Target, the Toprim domain of ribonuclease M5 1 from Ligilactobacillus salivarius: KEVIVVEGKDDTKRIQMAVNADTLETRGSAISDETLDQIEDLYDKRGVIVFTDPDFSGEKIRKIITEAIPGVKHAFLTKHDAAP

Starting design, a 94-residue minibinder: PSERYVRRSIEAVRRVLSRRPGLRILSVRVRPDGDRVIIEFRFVDADGDPLTATVILARRGVLLLVLMVDPREPFTDDDERLGYEIARALDRVQ

Modelled complex:
Amino acid sequence: KEVIVVEGKDDTKRIQMAVNADTLETRGSAISDETLDQIEDLYDKRGVIVFTDPDFSGEKIRKIITEAIPGVKHAFLTKHDAAP
Amino acid sequence: PSERYVRRSIEAVRRVLSRRPGLRILSVRVRPDGDRVIIEFRFVDADGDPLTATVILARRGVLLLVLMVDPREPFTDDDERLGYEIARALDRVQ
Repeated sequence: KEVIVVEGKDDTKRIQMAVNADTLETRGSAISDETLDQIEDLYDKRGVIVFTDPDFSGEKIRKIITEAIPGVKHAFLTKHDAAP
Repeated sequence: PSERYVRRSIEAVRRVLSRRPGLRILSVRVRPDGDRVIIEFRFVDADGDPLTATVILARRGVLLLVLMVDPREPFTDDDERLGYEIARALDRVQ
């Protein structure tokens, strides 16, 4: 089962409302080499989907991960997502 | 989700895809998954690179859109823009 990489806890909540999936939180856009190594390992073993919001921080995170791991899948959320 | 909502969502995505020059839709598959519906769009861009867009619909809207490109090809700024365009179009169906 794939792991969804997100920026923070709010994103984890939104994703888990939609699907039963594990998340990895980057905790901001300054992603350490250690975090990238974790993501790369998960990609090899399980697969990775990147989900971030369309803001400066989220776009930066998505680009950093994509440059390191070109094969990641990309998730997007609408403004009217099913969050209560 | 209602059959009408599913149909309108498919139409919205098709409209976005049809505006992209050279893009060809290969298939659209709809399957129920519990209280949700999963719609899978398979298509190719102008360069012939395959892409898949998977939409998960709930009663009250789109839960998630996943865009997948061939892992041997780079994910481009154009691909990212397409993802956001699809998401925005789905948002308007509601």

The site centred on an exposed target strand, K73 to K79. Binder strand 4 lay along it, L65 pairing backbone to backbone with target F76 and L67 with target H74. From binder helix 2, E80 reached target R62, Y84 covered target P54 and F76, and D91 met target T78 and H80. All structures and binding changes here were predicted, not measured.

The first mutant was L64I/F75P, and the predicted verdict was greatly reduced binding. Binder L64 had rested against target A75 and L77, and binder loop residue F75 against target H74. The mutant could not be placed reliably on the target. Proline removes an aromatic ring and constrains the loop, while isoleucine branches closer to the backbone than leucine; either could have been responsible.

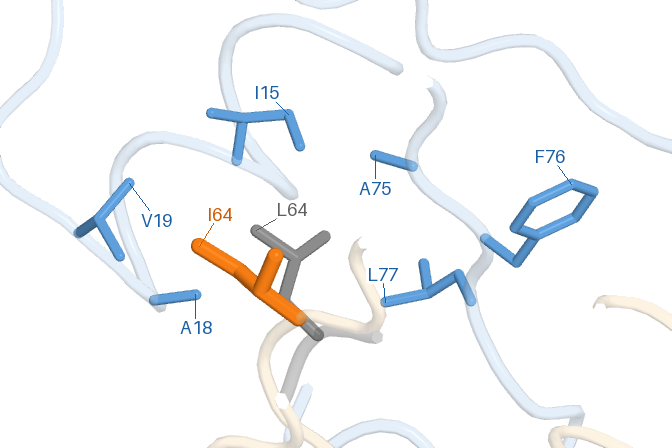
L64I with the mutant overlaid on the earlier pose, the old side chain gray, the new one orange, and target I15, A18, V19, A75, F76 and L77 blue. Each close-up shows one of several predicted models, with close polar atoms joined by dashes; the text counts only contacts that most of the models share.

The binder with G83I was expected to bind far less avidly than the current lead, still the starting design. G83, in helix 2, had only grazed target F76, and with isoleucine no dependable complex emerged. Having no side chain there probably let the helix approach the target ring closely.

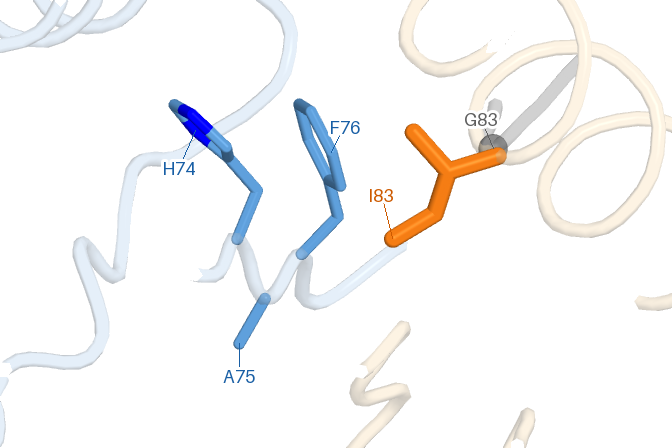
G83I beside target H74, A75 and F76.

Tried F75Q; binding dropped, per the model. The binder's phenylalanine had leaned on target H74, and glutamine left the docking uncertain. A flexible amide was apparently a poor substitute for a flat ring against that histidine.

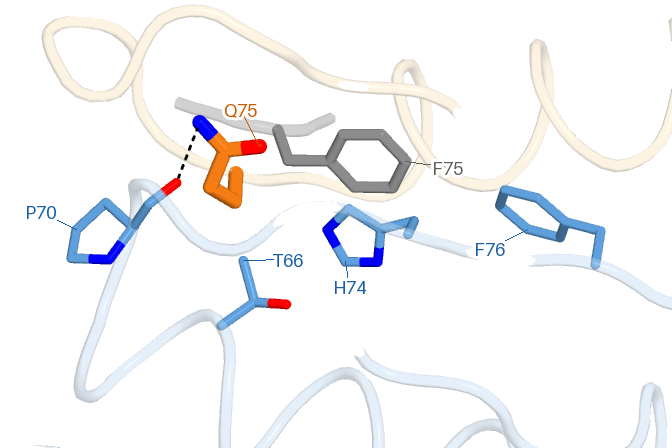
F75Q with target T66, P70, H74 and F76.

For L65F, the computed verdict was essentially unchanged binding. Phenylalanine on strand 4 kept both the backbone hydrogen bond and the packing with target F76. Binder V62 added a backbone hydrogen bond to target T78 and binder V66 settled against target A75, without net benefit, so leucine stayed.

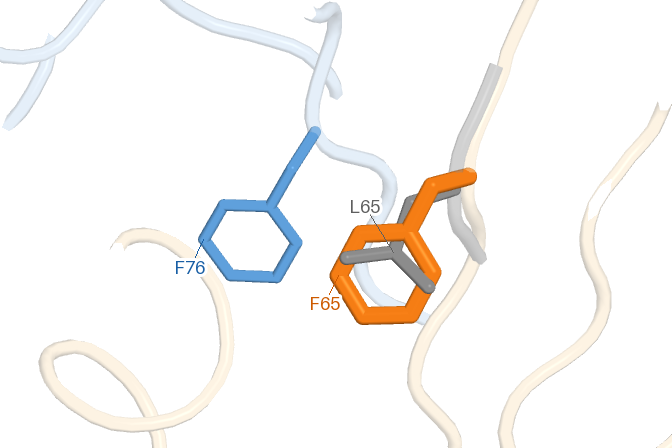
L65F next to target F76.

With V66R, the binder was predicted to hold the target much less tightly than the current lead. This strand 4 valine had lightly brushed target K73, H74 and A75; the arginine mutant had no trustworthy placement. A positive charge may have been unwelcome between target K73 and the nonpolar surface beside it.

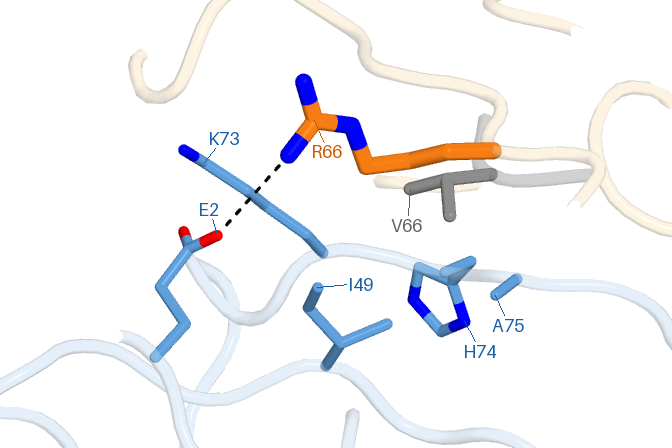
V66R among target E2, I49, K73, H74 and A75.

Tried R60E/L67F; modelled binding held steady. Binder loop residue R60 had scarcely reached target H80, and glutamate found no lasting partner. F67 behaved like the leucine, bonding to the backbone of target H74 and lying against target F76, which binder F75 now also touched. Neither replacement was kept.

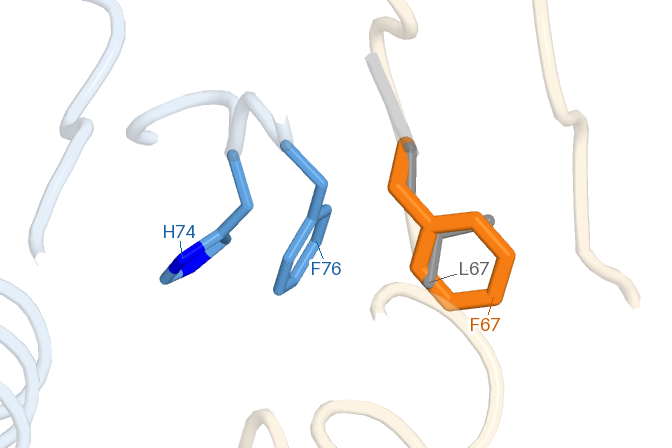
L67F with target H74 and F76.

The verdict on L65Y/E80Q was little change in predicted binding. Tyrosine preserved the strand pairing and packing at target F76. In helix 2, glutamine traded the salt bridge with target R62 for a hydrogen bond, but also removed a negative charge close to target E59. Those effects may have cancelled.

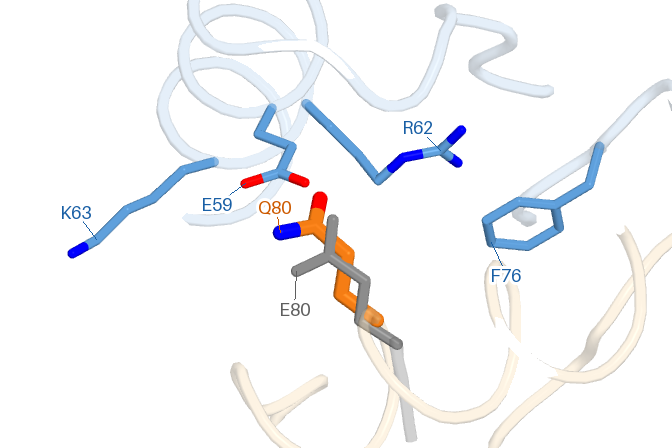
E80Q near target E59, R62, K63 and F76.

The L64F mutant was expected to bind about as avidly as the current lead. Leucine had contacted target A75 and L77, whereas the larger ring reached target I4, I15 and A75, and binder D91 gained a hydrogen bond to target T78. One set of hydrophobic contacts seemed to have replaced another of similar worth.

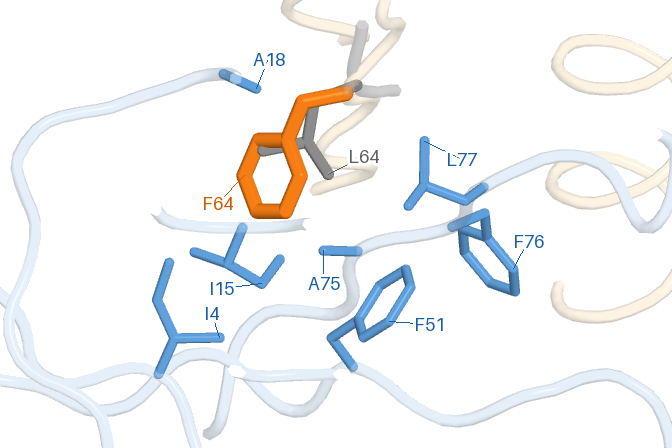
L64F amid target I4, I15, A18, F51, A75, F76 and L77.

Tried L63K/V66W; binding stayed level in the model. Binder position 63 moved from target A18 to T78, and tryptophan spread over target I49 and A75, where valine had made little contact. Position 66 could thus take bulk, at least in this pair, suggesting that charge had been arginine's problem. The starting design remained the current lead.

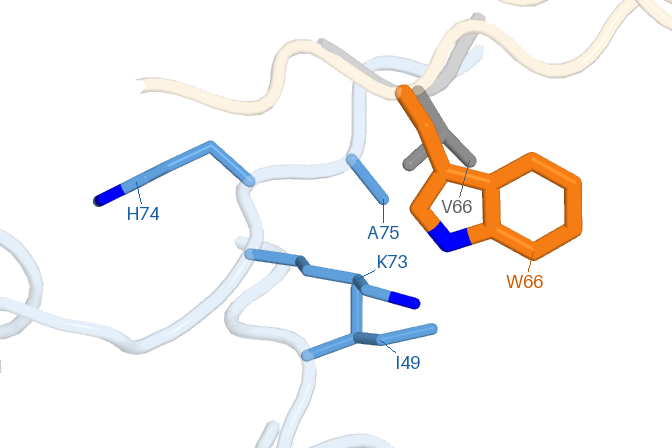
V66W beside target I49, K73, H74 and A75.

For R36L/E80L, the predicted verdict was sharply reduced binding. R36, on binder strand 2, had hydrogen-bonded to the backbone of target M17 and A18, and E80 had formed the salt bridge with target R62. Leucine side chains can do neither, and no convincing complex was found. The earlier tolerance of Q80 argued against the salt bridge alone as the cause, but the two replacements were not separated.

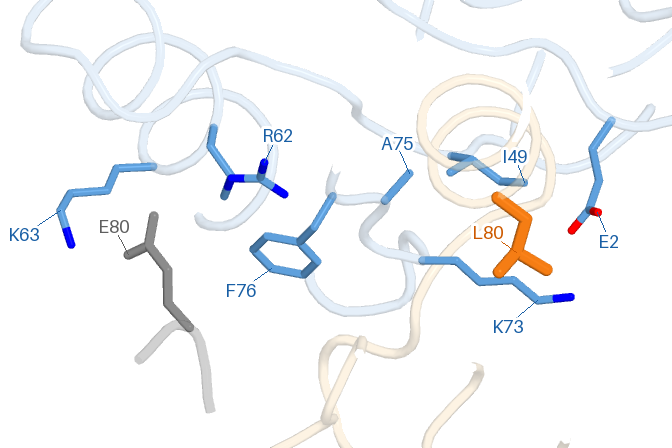
E80L with the mutant superimposed on the earlier pose, showing target residues including R62, K63 and F76.

The binder with L67H was predicted to bind more avidly than the current lead, and took its place. Leucine had paired with target H74 and touched target F76; histidine lay against target K73 instead. Binder L65 lost its hydrogen bond and packing with target F76, and binder M68 left target K73. In exchange, binder V62 paired with the backbone of target T78, R60 met target M17, and L63 met target V19.

Together these changes suggested that strand 4 had slipped in register. Side chains alternate between the faces of a strand, so a shift of one residue hands each a different part of the target. A polar residue at 67 may have encouraged this by suiting the lysine better than the phenyl ring.

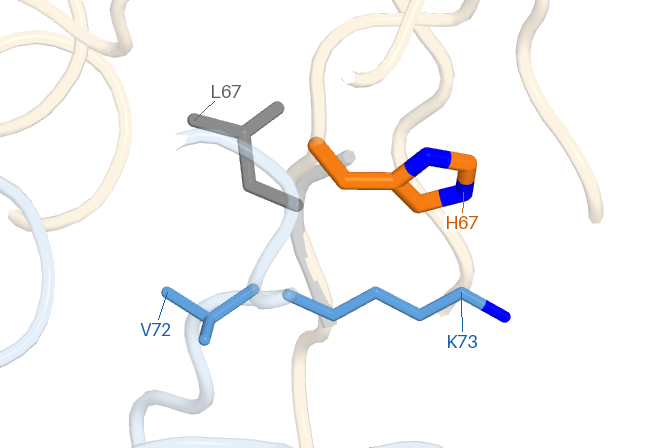
L67H with the old binder overlaid on the new pose, near target V72 and K73.

Tried R60Y; computed binding barely moved. Tyrosine lay against target M17 as the loop arginine had, while binder L90 lost touch with target T78. Either a ring or arginine's aliphatic stem apparently served beside the methionine, and R60 stayed.

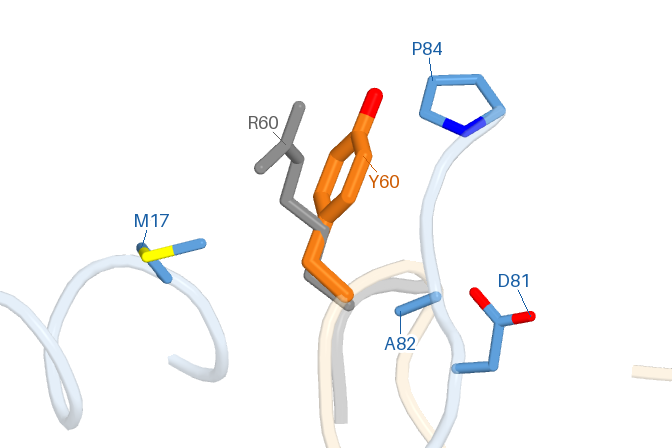
R60Y with target M17, D81, A82 and P84.

The verdict on G61A was improved binding in the model, and it was carried forward. At the start of strand 4, glycine had only skimmed target K79, whereas alanine fitted against target M17 and A18. Binder V62 also gained contact with target H80, though binder L90 let go of target T78. The methyl group probably filled a small gap against the target helix and may have steadied the strand.

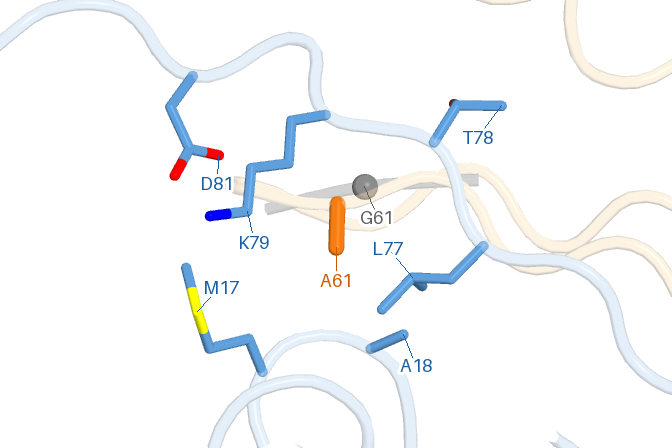
G61A among target M17, A18, L77, T78, K79 and D81.

With L63A, the binder was expected to bind less avidly than the current lead. Leucine had bridged target V19 and L77, but alanine hardly reached target F76 and L77. Binder I56, A58 and V62 also lost their respective contacts with target V19, A18 and H80. The long hydrophobic side chain seemed to anchor this whole end of the strand.

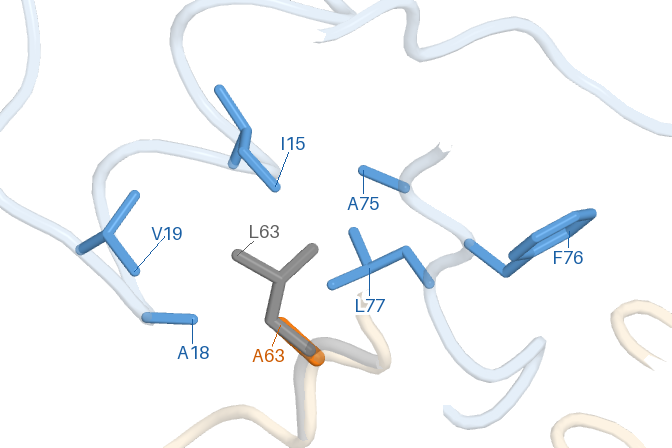
L63A facing target I15, A18, V19, A75, F76 and L77.

Tried the reversion H67L; binding fell steeply, per the model. The original pairing returned, L67 with target H74 and L65 with target F76, and binder M68 again met target K73. Meanwhile binder I56, A58 and R60 came away from target V19, A18 and M17. This supported the idea that position 67 set the register, and that the shifted one made better use of the target's M17 to V19 patch.

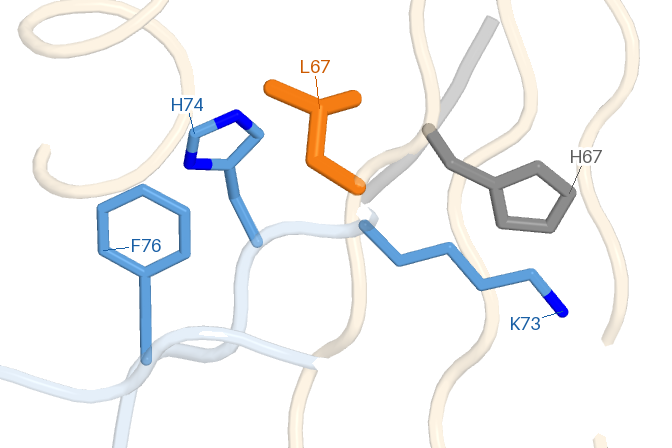
H67L beside target K73, H74 and F76.

For Y5S/A61R, the computed verdict was no appreciable change in binding. Serine in helix 1 gave up tyrosine's hydrogen bond to target H80. Arginine kept the contacts with target M17 and A18 and added a salt bridge to target D81, while binder D91 replaced V62 against target H80. Gains may have offset losses, and the pair was set aside.

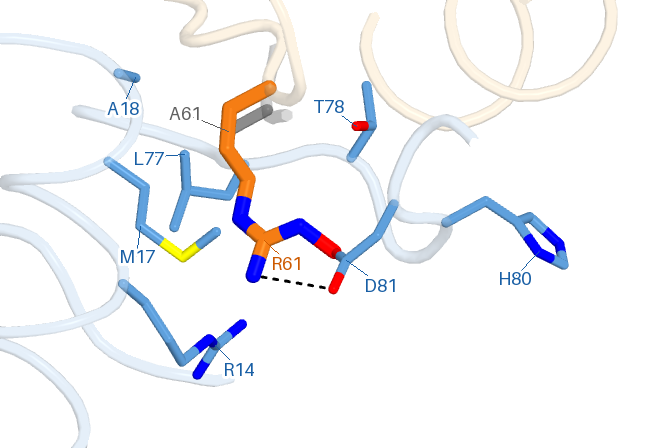
A61R with target residues including R14, M17, A18, H80 and D81.

The L65I mutant was predicted to bind far more avidly than the current lead, and succeeded it. Leucine had by now been sitting on target I49 and A75; isoleucine sat on target I49 and K73, and binder D91 gained a hydrogen bond to target T78. These modest differences did not explain so large an effect. The preference of β-branched residues for strands may have contributed.

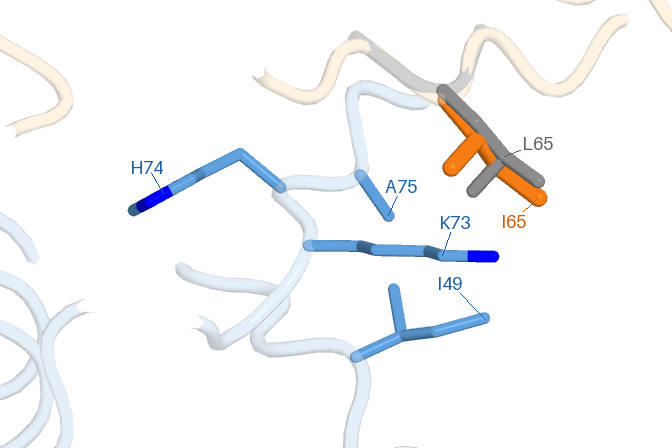
L65I near target I49, K73, H74 and A75.

Tried M68H/A87I; modelled binding rose, and both replacements entered the current lead. Neither methionine nor histidine at binder position 68 had a persistent target contact. In helix 2, alanine had barely reached target F76 and T78, whereas isoleucine covered both and target L77 as well. Binder R60 also gained a backbone pairing with target H80. The added nonpolar packing made A87I the likelier contributor, though it was never tested alone.

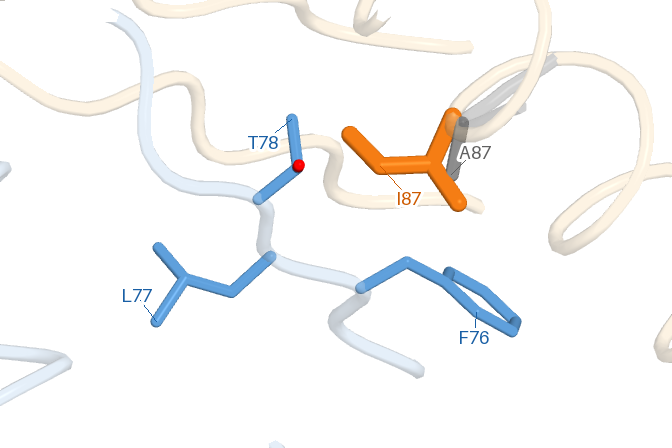
A87I beside target F76, L77 and T78.

The predicted verdict on H67D was about the same binding, so histidine stayed. Aspartate lay against target K73 just as histidine had, with no evident reward for the opposite charge. This fitted a preference for polarity at binder position 67 more than for a particular ring.

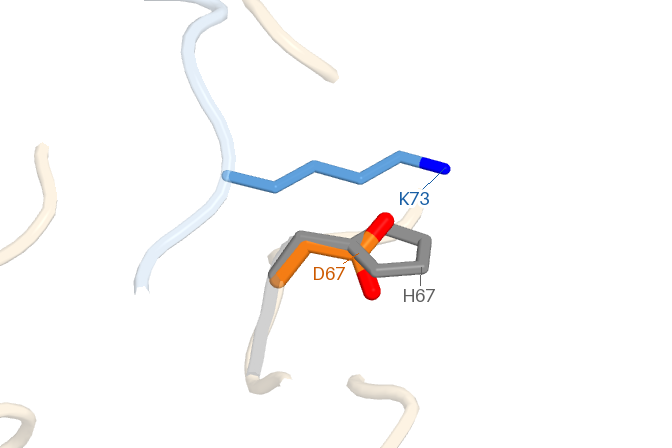
H67D next to target K73.

The best design overall carried G61A/L65I/L67H/M68H/A87I, had a confidently modelled interface, and was predicted to bind far better than the start: PSERYVRRSIEAVRRVLSRRPGLRILSVRVRPDGDRVIIEFRFVDADGDPLTATVILARRAVLLIVHHVDPREPFTDDDERLGYEIIRALDRVQ

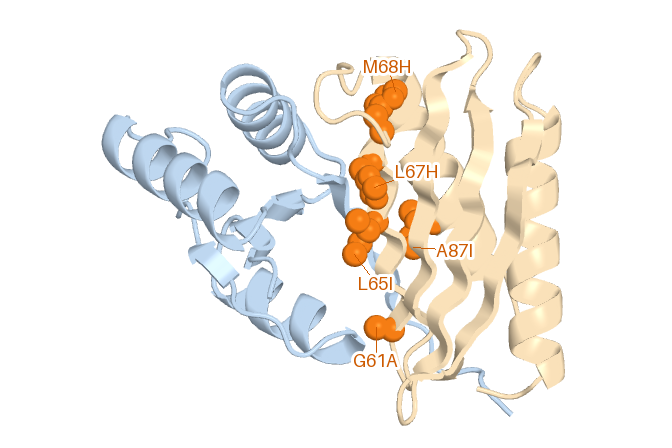
The final complex, with the target pale blue, the binder pale orange, and side chains that differ from the start as orange spheres.

Against this target, the predictions favored a binder strand paired along the exposed edge, with V62, L64 and V66 bonded to the backbones of target T78, F76 and H74. The intervening binder positions called for more than glycine at 61 against target M17 and A18, a sizeable hydrophobe at 63 against target V19 and L77, isoleucine at 65 against target I49, and a polar residue at 67 beside target K73. Around the strand, the favored design had aromatic F75 on target H74, Y84 and I87 over target F76, and polar R36, E80 and D91 engaging target A18, R62 and T78.

The predictions disfavored leucine at binder position 67 and alanine at 63. In the starting design they also disfavored bulk at 83, arginine at 66, loss of the ring at 75, and leucines at 36 and 80 together. Swapping strand leucines for aromatic rings brought no predicted gain.